Side-chain changes in a nanobody against a CARD domain-containing protein

The target was a CARD domain-containing protein from Percomorphaceae: MDNAGHIYNFNMFFYVLLFQTAKFVDDNKAALFQRVSEVMAIVDKLGDMVHSETYSVILSKQTSQDQMRELFQRTLRSGGVVVKAAFYDILKKDHASLVKSLGKSCCC

The starting nanobody, numbered sequentially like the target, was: EVQLVESGGGLVQAGGSLRLSCAASGFTFSVNLMGWYRQAPGKQRVVVASIFPDGSPFYSNSVKGRFTISRDNAKNTVYLQMNSLKPEDTAVYYCAKANDGVVSIYVGEMDYWGQGTQVTVSS

Modelled complex:
Amino acid sequence: MDNAGHIYNFNMFFYVLLFQTAKFVDDNKAALFQRVSEVMAIVDKLGDMVHSETYSVILSKQTSQDQMRELFQRTLRSGGVVVKAAFYDILKKDHASLVKSLGKSCCC
Amino acid sequence: EVQLVESGGGLVQAGGSLRLSCAASGFTFSVNLMGWYRQAPGKQRVVVASIFPDGSPFYSNSVKGRFTISRDNAKNTVYLQMNSLKPEDTAVYYCAKANDGVVSIYVGEMDYWGQGTQVTVSS
Repeated sequence: MDNAGHIYNFNMFFYVLLFQTAKFVDDNKAALFQRVSEVMAIVDKLGDMVHSETYSVILSKQTSQDQMRELFQRTLRSGGVVVKAAFYDILKKDHASLVKSLGKSCCC
Repeated sequence: EVQLVESGGGLVQAGGSLRLSCAASGFTFSVNLMGWYRQAPGKQRVVVASIFPDGSPFYSNSVKGRFTISRDNAKNTVYLQMNSLKPEDTAVYYCAKANDGVVSIYVGEMDYWGQGTQVTVSS
């Protein structure tokens, strides 16, 4: 039992942001499949979050779309919100224009 | 003024244990995502374990079940208990602090790093 009482609202903020980041990834799945290139660079940056068998499956795909589909189905699905947030941060650095444009189209 | 100081590294035989400590100062420790990362010679620095402000952990696949990350917000310290050590765990281990407001374990989102502590596991 650590810091349960007075840190609870702050921890809720962290988890709200974590879930919002993961939701962004899930909500923009189709656009990410179509617009993300150099998928193996992303996979390499995820590192040990990607199992070696999954790495080989992704590498074997002929299109970036199929590579992204495998990454979502295997690594992101099993890794949950934590791994999806890592993926988002890689995109934010490597595909900054794409992330920014998807954020603006979402905006209210 | 942000400082992260690792300690507890060393030489240990396979199957042994080590406990790493990271003393933090210069920021509001209790609200930051903290983590341990490692870099073997010639390899990229990769996540080992991360710990959220509420104490919830994340572990990389290669260390899950063997390593335990914990934090003591009163002492501004992060710990890594490493059990059942293997030669492949040999690396420099770094403590890292995520940027304020960051919820990612990705190594690229860490803004401050300790000096590193060498862990060497002999067979």

All structures and all gains or losses in binding were computed, and none was checked by experiment.

The first variant carried Pro53Trp in CDR2 and ranked worse than the starting nanobody, which remained the template, the best design so far. Pro53 had rested against the target's Phe14. The tryptophan variant could not be placed reliably, so poor accommodation of its large ring was only a possible explanation.

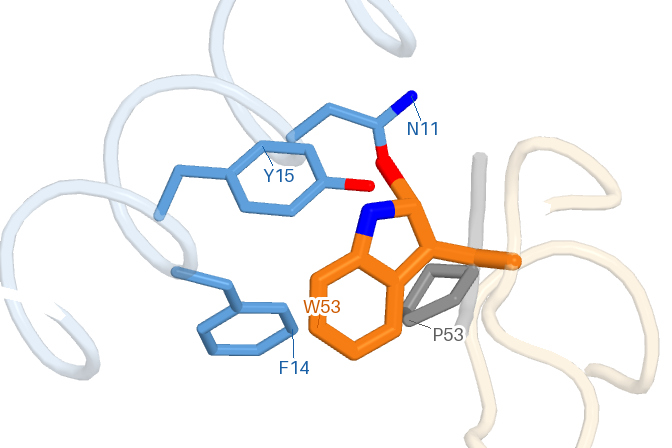
Pro53Trp beside target Asn11, Phe14 and Tyr15, with the old side chain gray, the new one orange and target residues blue. Throughout, dashed lines are the polar contacts of just the one model drawn; only those that persist from model to model count as bonds in the text.

Gly101Arg, in CDR3, was predicted to weaken binding greatly. The glycine had only grazed target Phe14 and Leu17, and no dependable pose emerged with arginine. Such light contacts did not explain the loss, although the loop may have needed glycine's small size or backbone freedom.

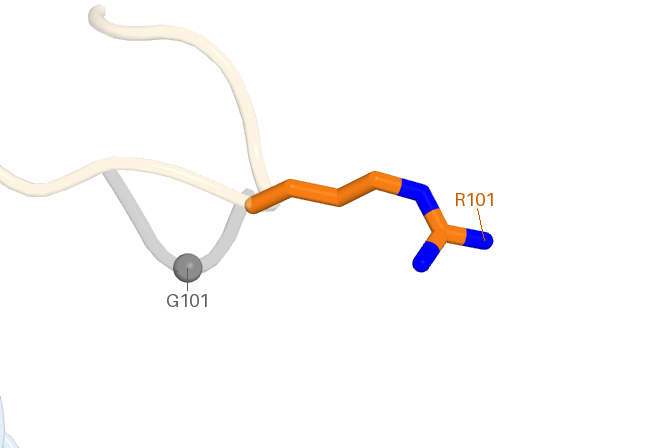
Gly101Arg, with the variant laid onto the template's pose.

Val31Ser and Ser104Thr together scored below the template. Val31, in CDR1, had touched target Phe10, while Ser104, in CDR3, had hydrogen-bonded to target Asp89. One change removed nonpolar surface and the other added a methyl beside the hydroxyl, but the new geometry was uncertain and their effects could not be separated.

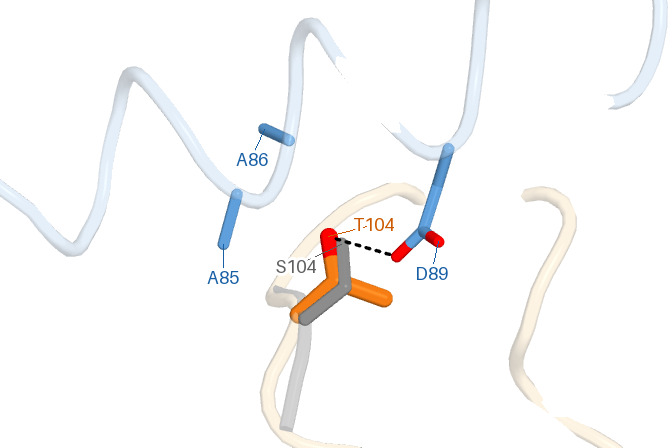
Ser104Thr near target Ala85, Ala86 and Asp89.

When Val31Ser was paired with Gly101Asp, the modelled interaction got weaker. Both changes put polar groups where the template faced nonpolar target residues, Phe10 for the first and Phe14 and Leu17 for the second. That mismatch was a plausible cause, though there was no trustworthy structure to support it.

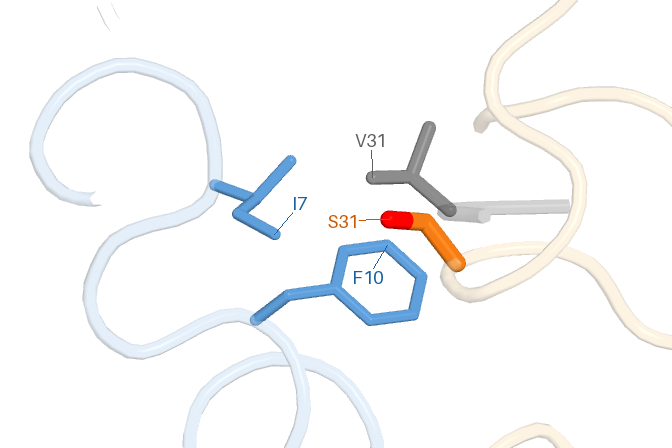
Val31Ser near target Ile7 and Phe10.

Val102Gly, in CDR3, was predicted to strengthen binding, and this variant became the template. Valine and glycine alike made only glancing contact with target Phe14, but the binder's Leu33 now packed against that ring. Removing a branched side chain may have let the loop relax and neighbouring residues settle onto the target. A change can thus matter without forming a contact of its own.

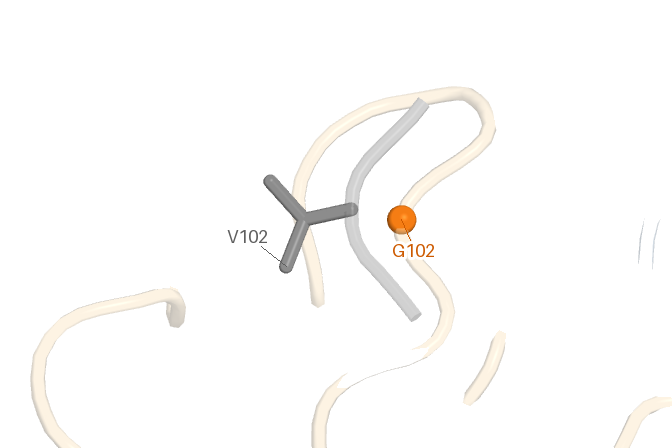
Val102Gly, with no target residue near enough to be drawn.

The next variant combined Phe52Tyr with Ser104Trp and ranked far worse than the new template. Phe52, in CDR2, had lain among target Phe14, Leu18 and Val82, a nonpolar setting for an added hydroxyl. Tryptophan replaced the small hydrogen-bond partner of target Asp89 with a bulky ring. Either could have been responsible, and the pose was unresolved.

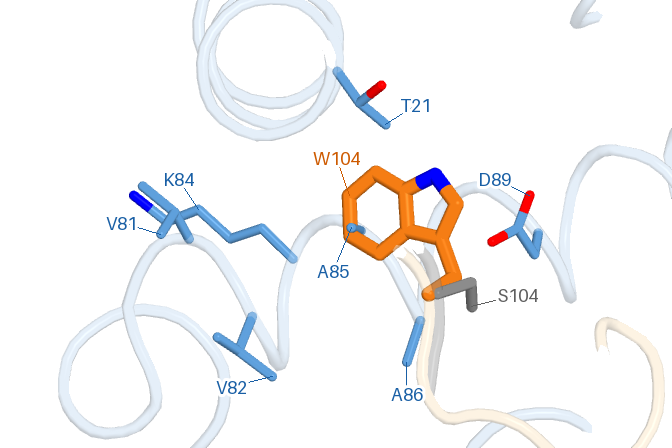
Ser104Trp laid onto the template's pose, among target Thr21, Val81, Val82, Lys84, Ala85, Ala86 and Asp89.

Asp54Tyr with Val103Phe was predicted to destabilize the complex severely. In the template, Asp54 had hydrogen-bonded to target Tyr15, and Val103 had nestled against Phe14, Leu17 and Leu18 on the same target helix. Two new aromatic rings may have disturbed this fit, but neither could be positioned with confidence.

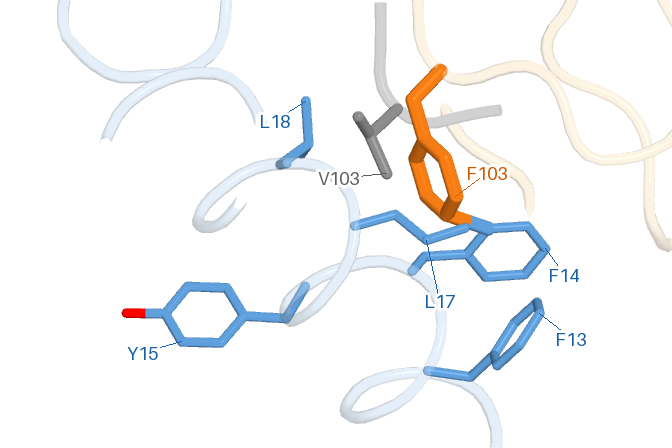
Val103Phe beside target Phe13, Phe14, Tyr15, Leu17 and Leu18.

Phe58Pro, in CDR2, scored far below the template. The phenylalanine had covered a hydrophobic target patch formed by Met49, Val82 and Val83. Although the variant gave no reliable structure, proline probably lacked the reach to cover this patch, and it may also have distorted the backbone.

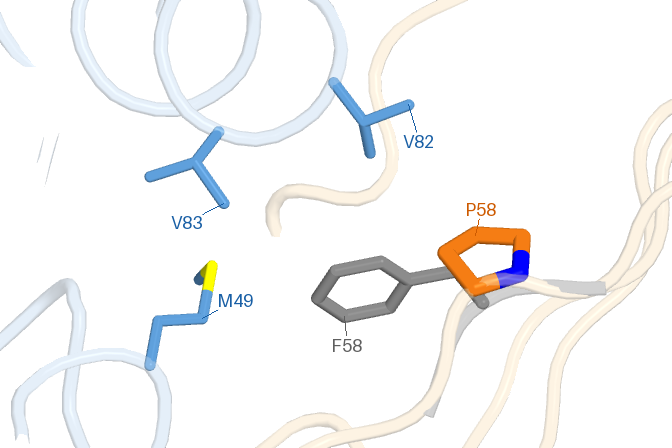
Phe58Pro laid onto the template's pose, near target Met49, Val82 and Val83.

With Val31Asn and Phe58Trp, the modelled interaction got stronger, and both changes were carried forward. Asn31 kept the contact with target Phe10 but not Ile7, and Trp58 kept target Met49 and Val82 but not Val83. Elsewhere in the binder, Phe52 gained contact with target Tyr15, while Val47 lost contact with target Met49. The broader indole ring may have suited the hydrophobic patch, but neither change was tested alone.

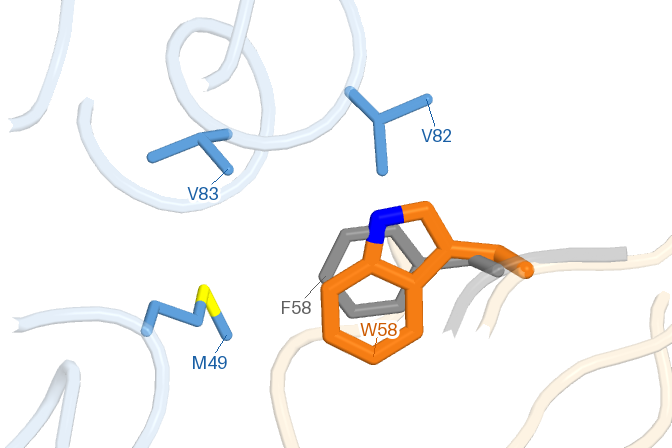
Phe58Trp beside target Met49, Val82 and Val83.

Asp54Lys and Ser104Tyr together ranked far worse. Each replaced a short hydrogen-bonding side chain, the partners being target Tyr15 and Asp89, respectively. Lysine cannot accept a hydrogen bond as aspartate does, and tyrosine holds its hydroxyl much farther out than serine. Both bonds may have been lost, although the variant's placement was too uncertain to tell.

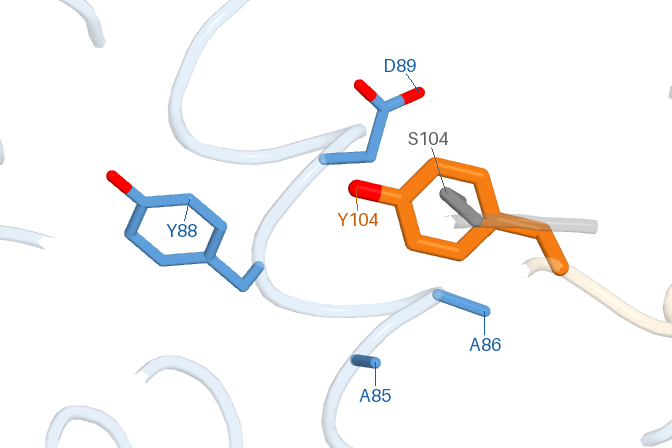
Ser104Tyr near target Ala85, Ala86, Tyr88 and Asp89.

Two CDR3 changes, Ile105Val and Glu109Ala, were predicted to stabilize the complex and entered the template. Valine retained the contact with target Val82 and gave up Met49. Glu109 had formed a salt bridge with target Lys93 but had also sat close to the negatively charged target Asp89, which alanine merely brushed. Relief of that repulsion may have outweighed the lost salt bridge, though the contribution of Val105 could not be separated.

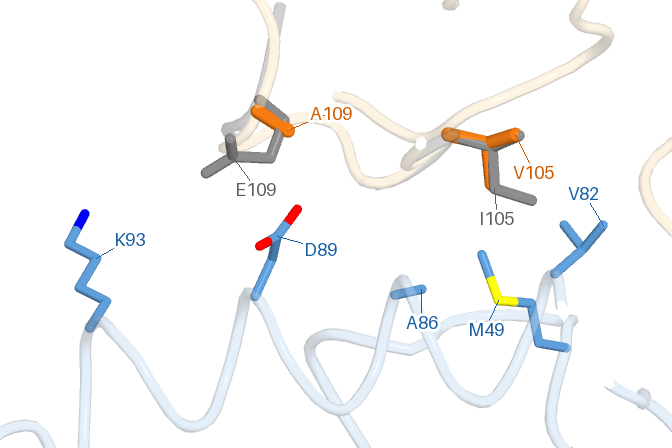
Ile105Val and Glu109Ala with target Met49, Val82, Ala86, Asp89 and Lys93.

Phe52Tyr combined with Asp54Tyr scored far below this template. Residue 52 kept target Phe14 but exchanged Tyr15 for Leu18. Residue 54 kept target Asn11 but lost both its packing and its hydrogen bond with Tyr15. The binder's Leu33, Pro53 and Ser62 also lost contacts, suggesting that the disturbance spread beyond the changed positions.

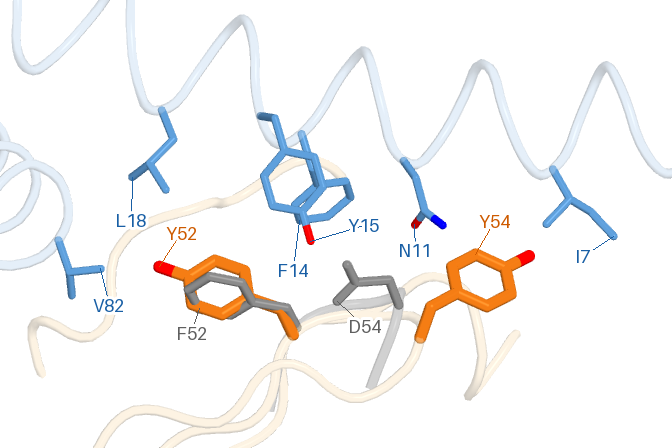
Phe52Tyr and Asp54Tyr with target Ile7, Asn11, Phe14, Tyr15, Leu18 and Val82.

Ser56Thr, together with the reversion Trp58Phe, was predicted to weaken binding. Threonine scarcely reached target Tyr15, to which serine had hydrogen-bonded, and the binder's Phe52 also lost that ring. Phe58 regained target Val83, and framework residues added contacts with target Asp48 and Met49. These gains apparently did not offset the looser hold on Tyr15, the smaller ring at position 58, or both.

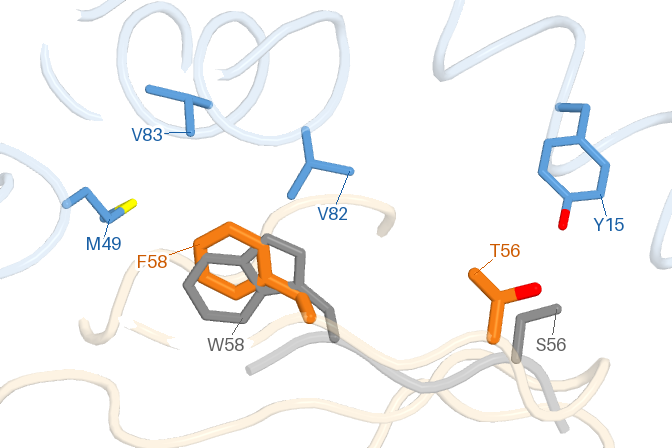
Trp58Phe and Ser56Thr with target Tyr15, Met49, Val82 and Val83.

On its own, Phe52Ile ranked worse. Isoleucine met the same target residues, Phe14 and Tyr15, but the binder's Pro53 parted from target Phe10, and its Asn61 from target Asp48 and His51. A flat ring may have seated the nanobody better than a branched aliphatic chain did.

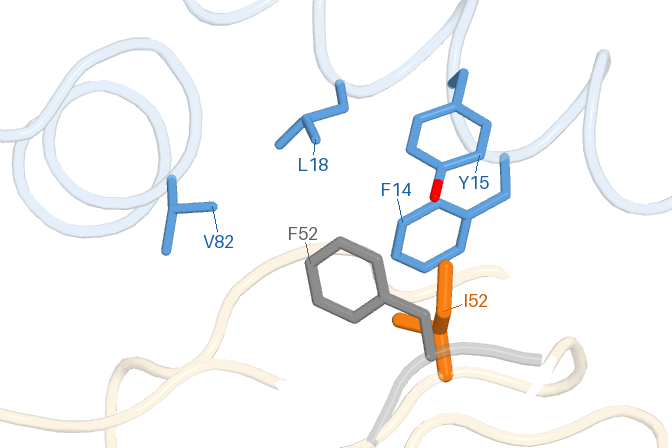
Phe52Ile among target Phe14, Tyr15, Leu18 and Val82.

Trp58Leu made the modelled interaction much weaker. Tryptophan had spanned target Met49 and Val82, whereas the leucine variant had no well-defined pose. Since leucine is also nonpolar, the result suggested that this patch called for a broad aromatic surface as well as hydrophobicity.

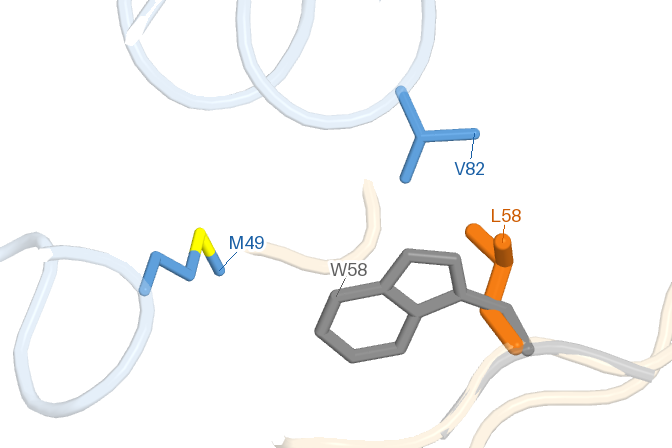
Trp58Leu laid onto the template's pose, beside target Met49 and Val82.

Val103Leu scored far below the template. Leucine still touched target Phe14, Leu17 and Leu18, but the binder's Leu33 lost target Phe14, its Phe52 lost target Tyr15, and its Ser62 backbone lost a hydrogen bond to target Asp48. One extra carbon, with a shifted branch point, seemed enough to unsettle other parts of the interface.

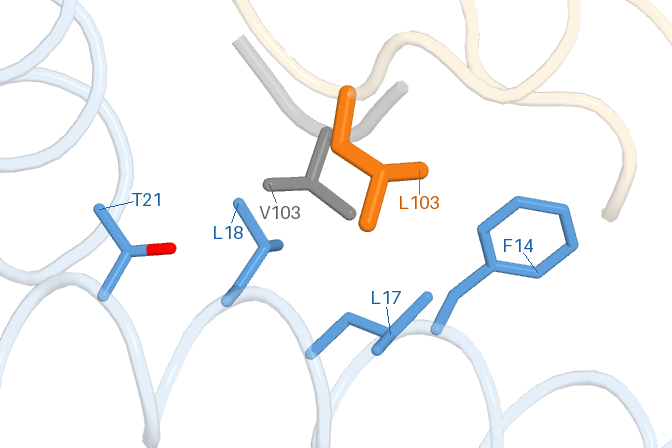
Val103Leu beside target Phe14, Leu17, Leu18 and Thr21.

Val103Phe, this time alone, was predicted to destabilize the complex. The ring kept target Leu17 and Leu18 but traded Phe14 for Thr21. The binder's Leu33 and Phe52 also lost Phe14, and its Pro53 lost target Phe10. Compact valine again appeared to fit this helix better, although the contacts did not explain why phenylalanine cost less than leucine.

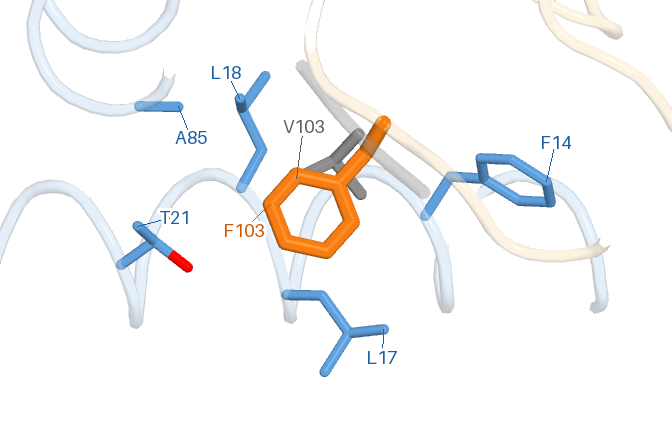
Val103Phe beside target Phe14, Leu17, Leu18, Thr21 and Ala85.

A variant bearing Leu33Tyr and Ser104Thr ranked far worse. Leu33 had leaned on target Phe14, and Ser104 had hydrogen-bonded to target Asp89. Both replacements added bulk at existing contacts, so crowding was possible, but without a credible pose the cause stayed open.

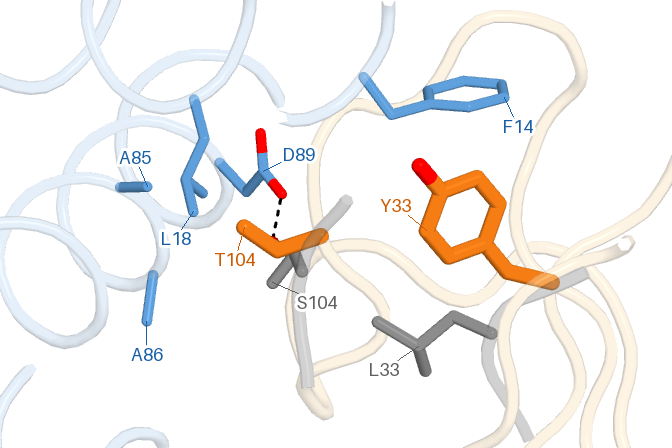
Ser104Thr and Leu33Tyr with target Phe14, Leu18, Ala85, Ala86 and Asp89.

Asp54Leu with Trp58Tyr was predicted to weaken binding sharply. Leucine preserved the packing against target Asn11 and Tyr15 but could not form the hydrogen bond. Tyr58 touched target Met49, Val82 and now Val83. The binder's Asn61 gained a hydrogen bond to the backbone of target Met49, while its Pro53 lost target Phe10. The missing bond to Tyr15 was a plausible cause, though the smaller ring may have contributed.

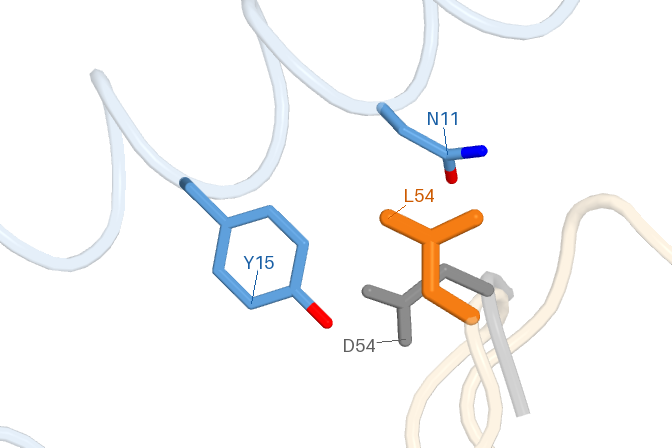
Asp54Leu beside target Asn11 and Tyr15.

The best design overall carried Val31Asn, Phe58Trp, Val102Gly, Ile105Val and Glu109Ala. It ranked far better than the starting nanobody, and its interface was predicted with moderate confidence. Its sequence was: EVQLVESGGGLVQAGGSLRLSCAASGFTFSNNLMGWYRQAPGKQRVVVASIFPDGSPWYSNSVKGRFTISRDNAKNTVYLQMNSLKPEDTAVYYCAKANDGGVSVYVGAMDYWGQGTQVTVSS

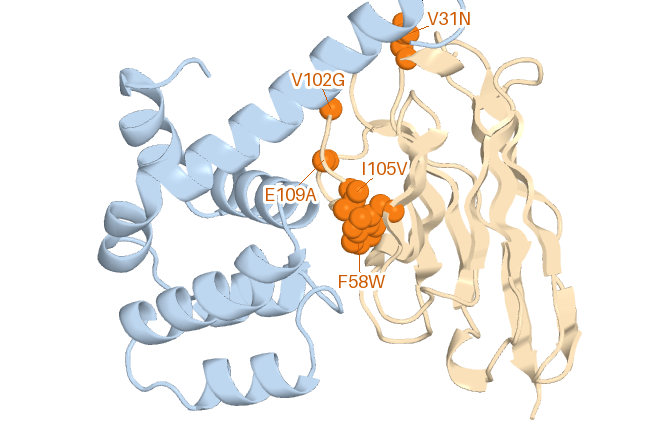
The whole final complex, with the target pale blue, the binder pale orange and side chains that differ from the start as orange spheres.

Taken together, the predictions favored a close nonpolar fit along the target helix bearing Phe10, Phe14, Tyr15, Leu17 and Leu18. The binder supplied it through Leu33, an aromatic Phe52, Pro53 and a compact Val103, with Asn31 tolerated beside target Phe10. At target Met49 and Val82, they favored a broad aromatic residue at binder position 58, tryptophan in the best design, with Val105 alongside.

The favored polar contacts came from short binder side chains: Asp54 and Ser56 to target Tyr15, Ser104 to target Asp89, and the framework's Asn61 and Ser62 to target Asp48. The evidence here was less direct, because the first three were changed only in pairs and the last two, like Tyr106 against target Lys45, Ala86, Asp89 and Ile90, were never varied.

The predictions also favored glycine at binder positions 101 and 102 and, more tentatively, a small uncharged residue at 109 near target Asp89. They argued against added bulk at 53, 103 or 104, against removing the aromatic ring at 52 or 58, and against giving up the hydrogen bonds to target Tyr15.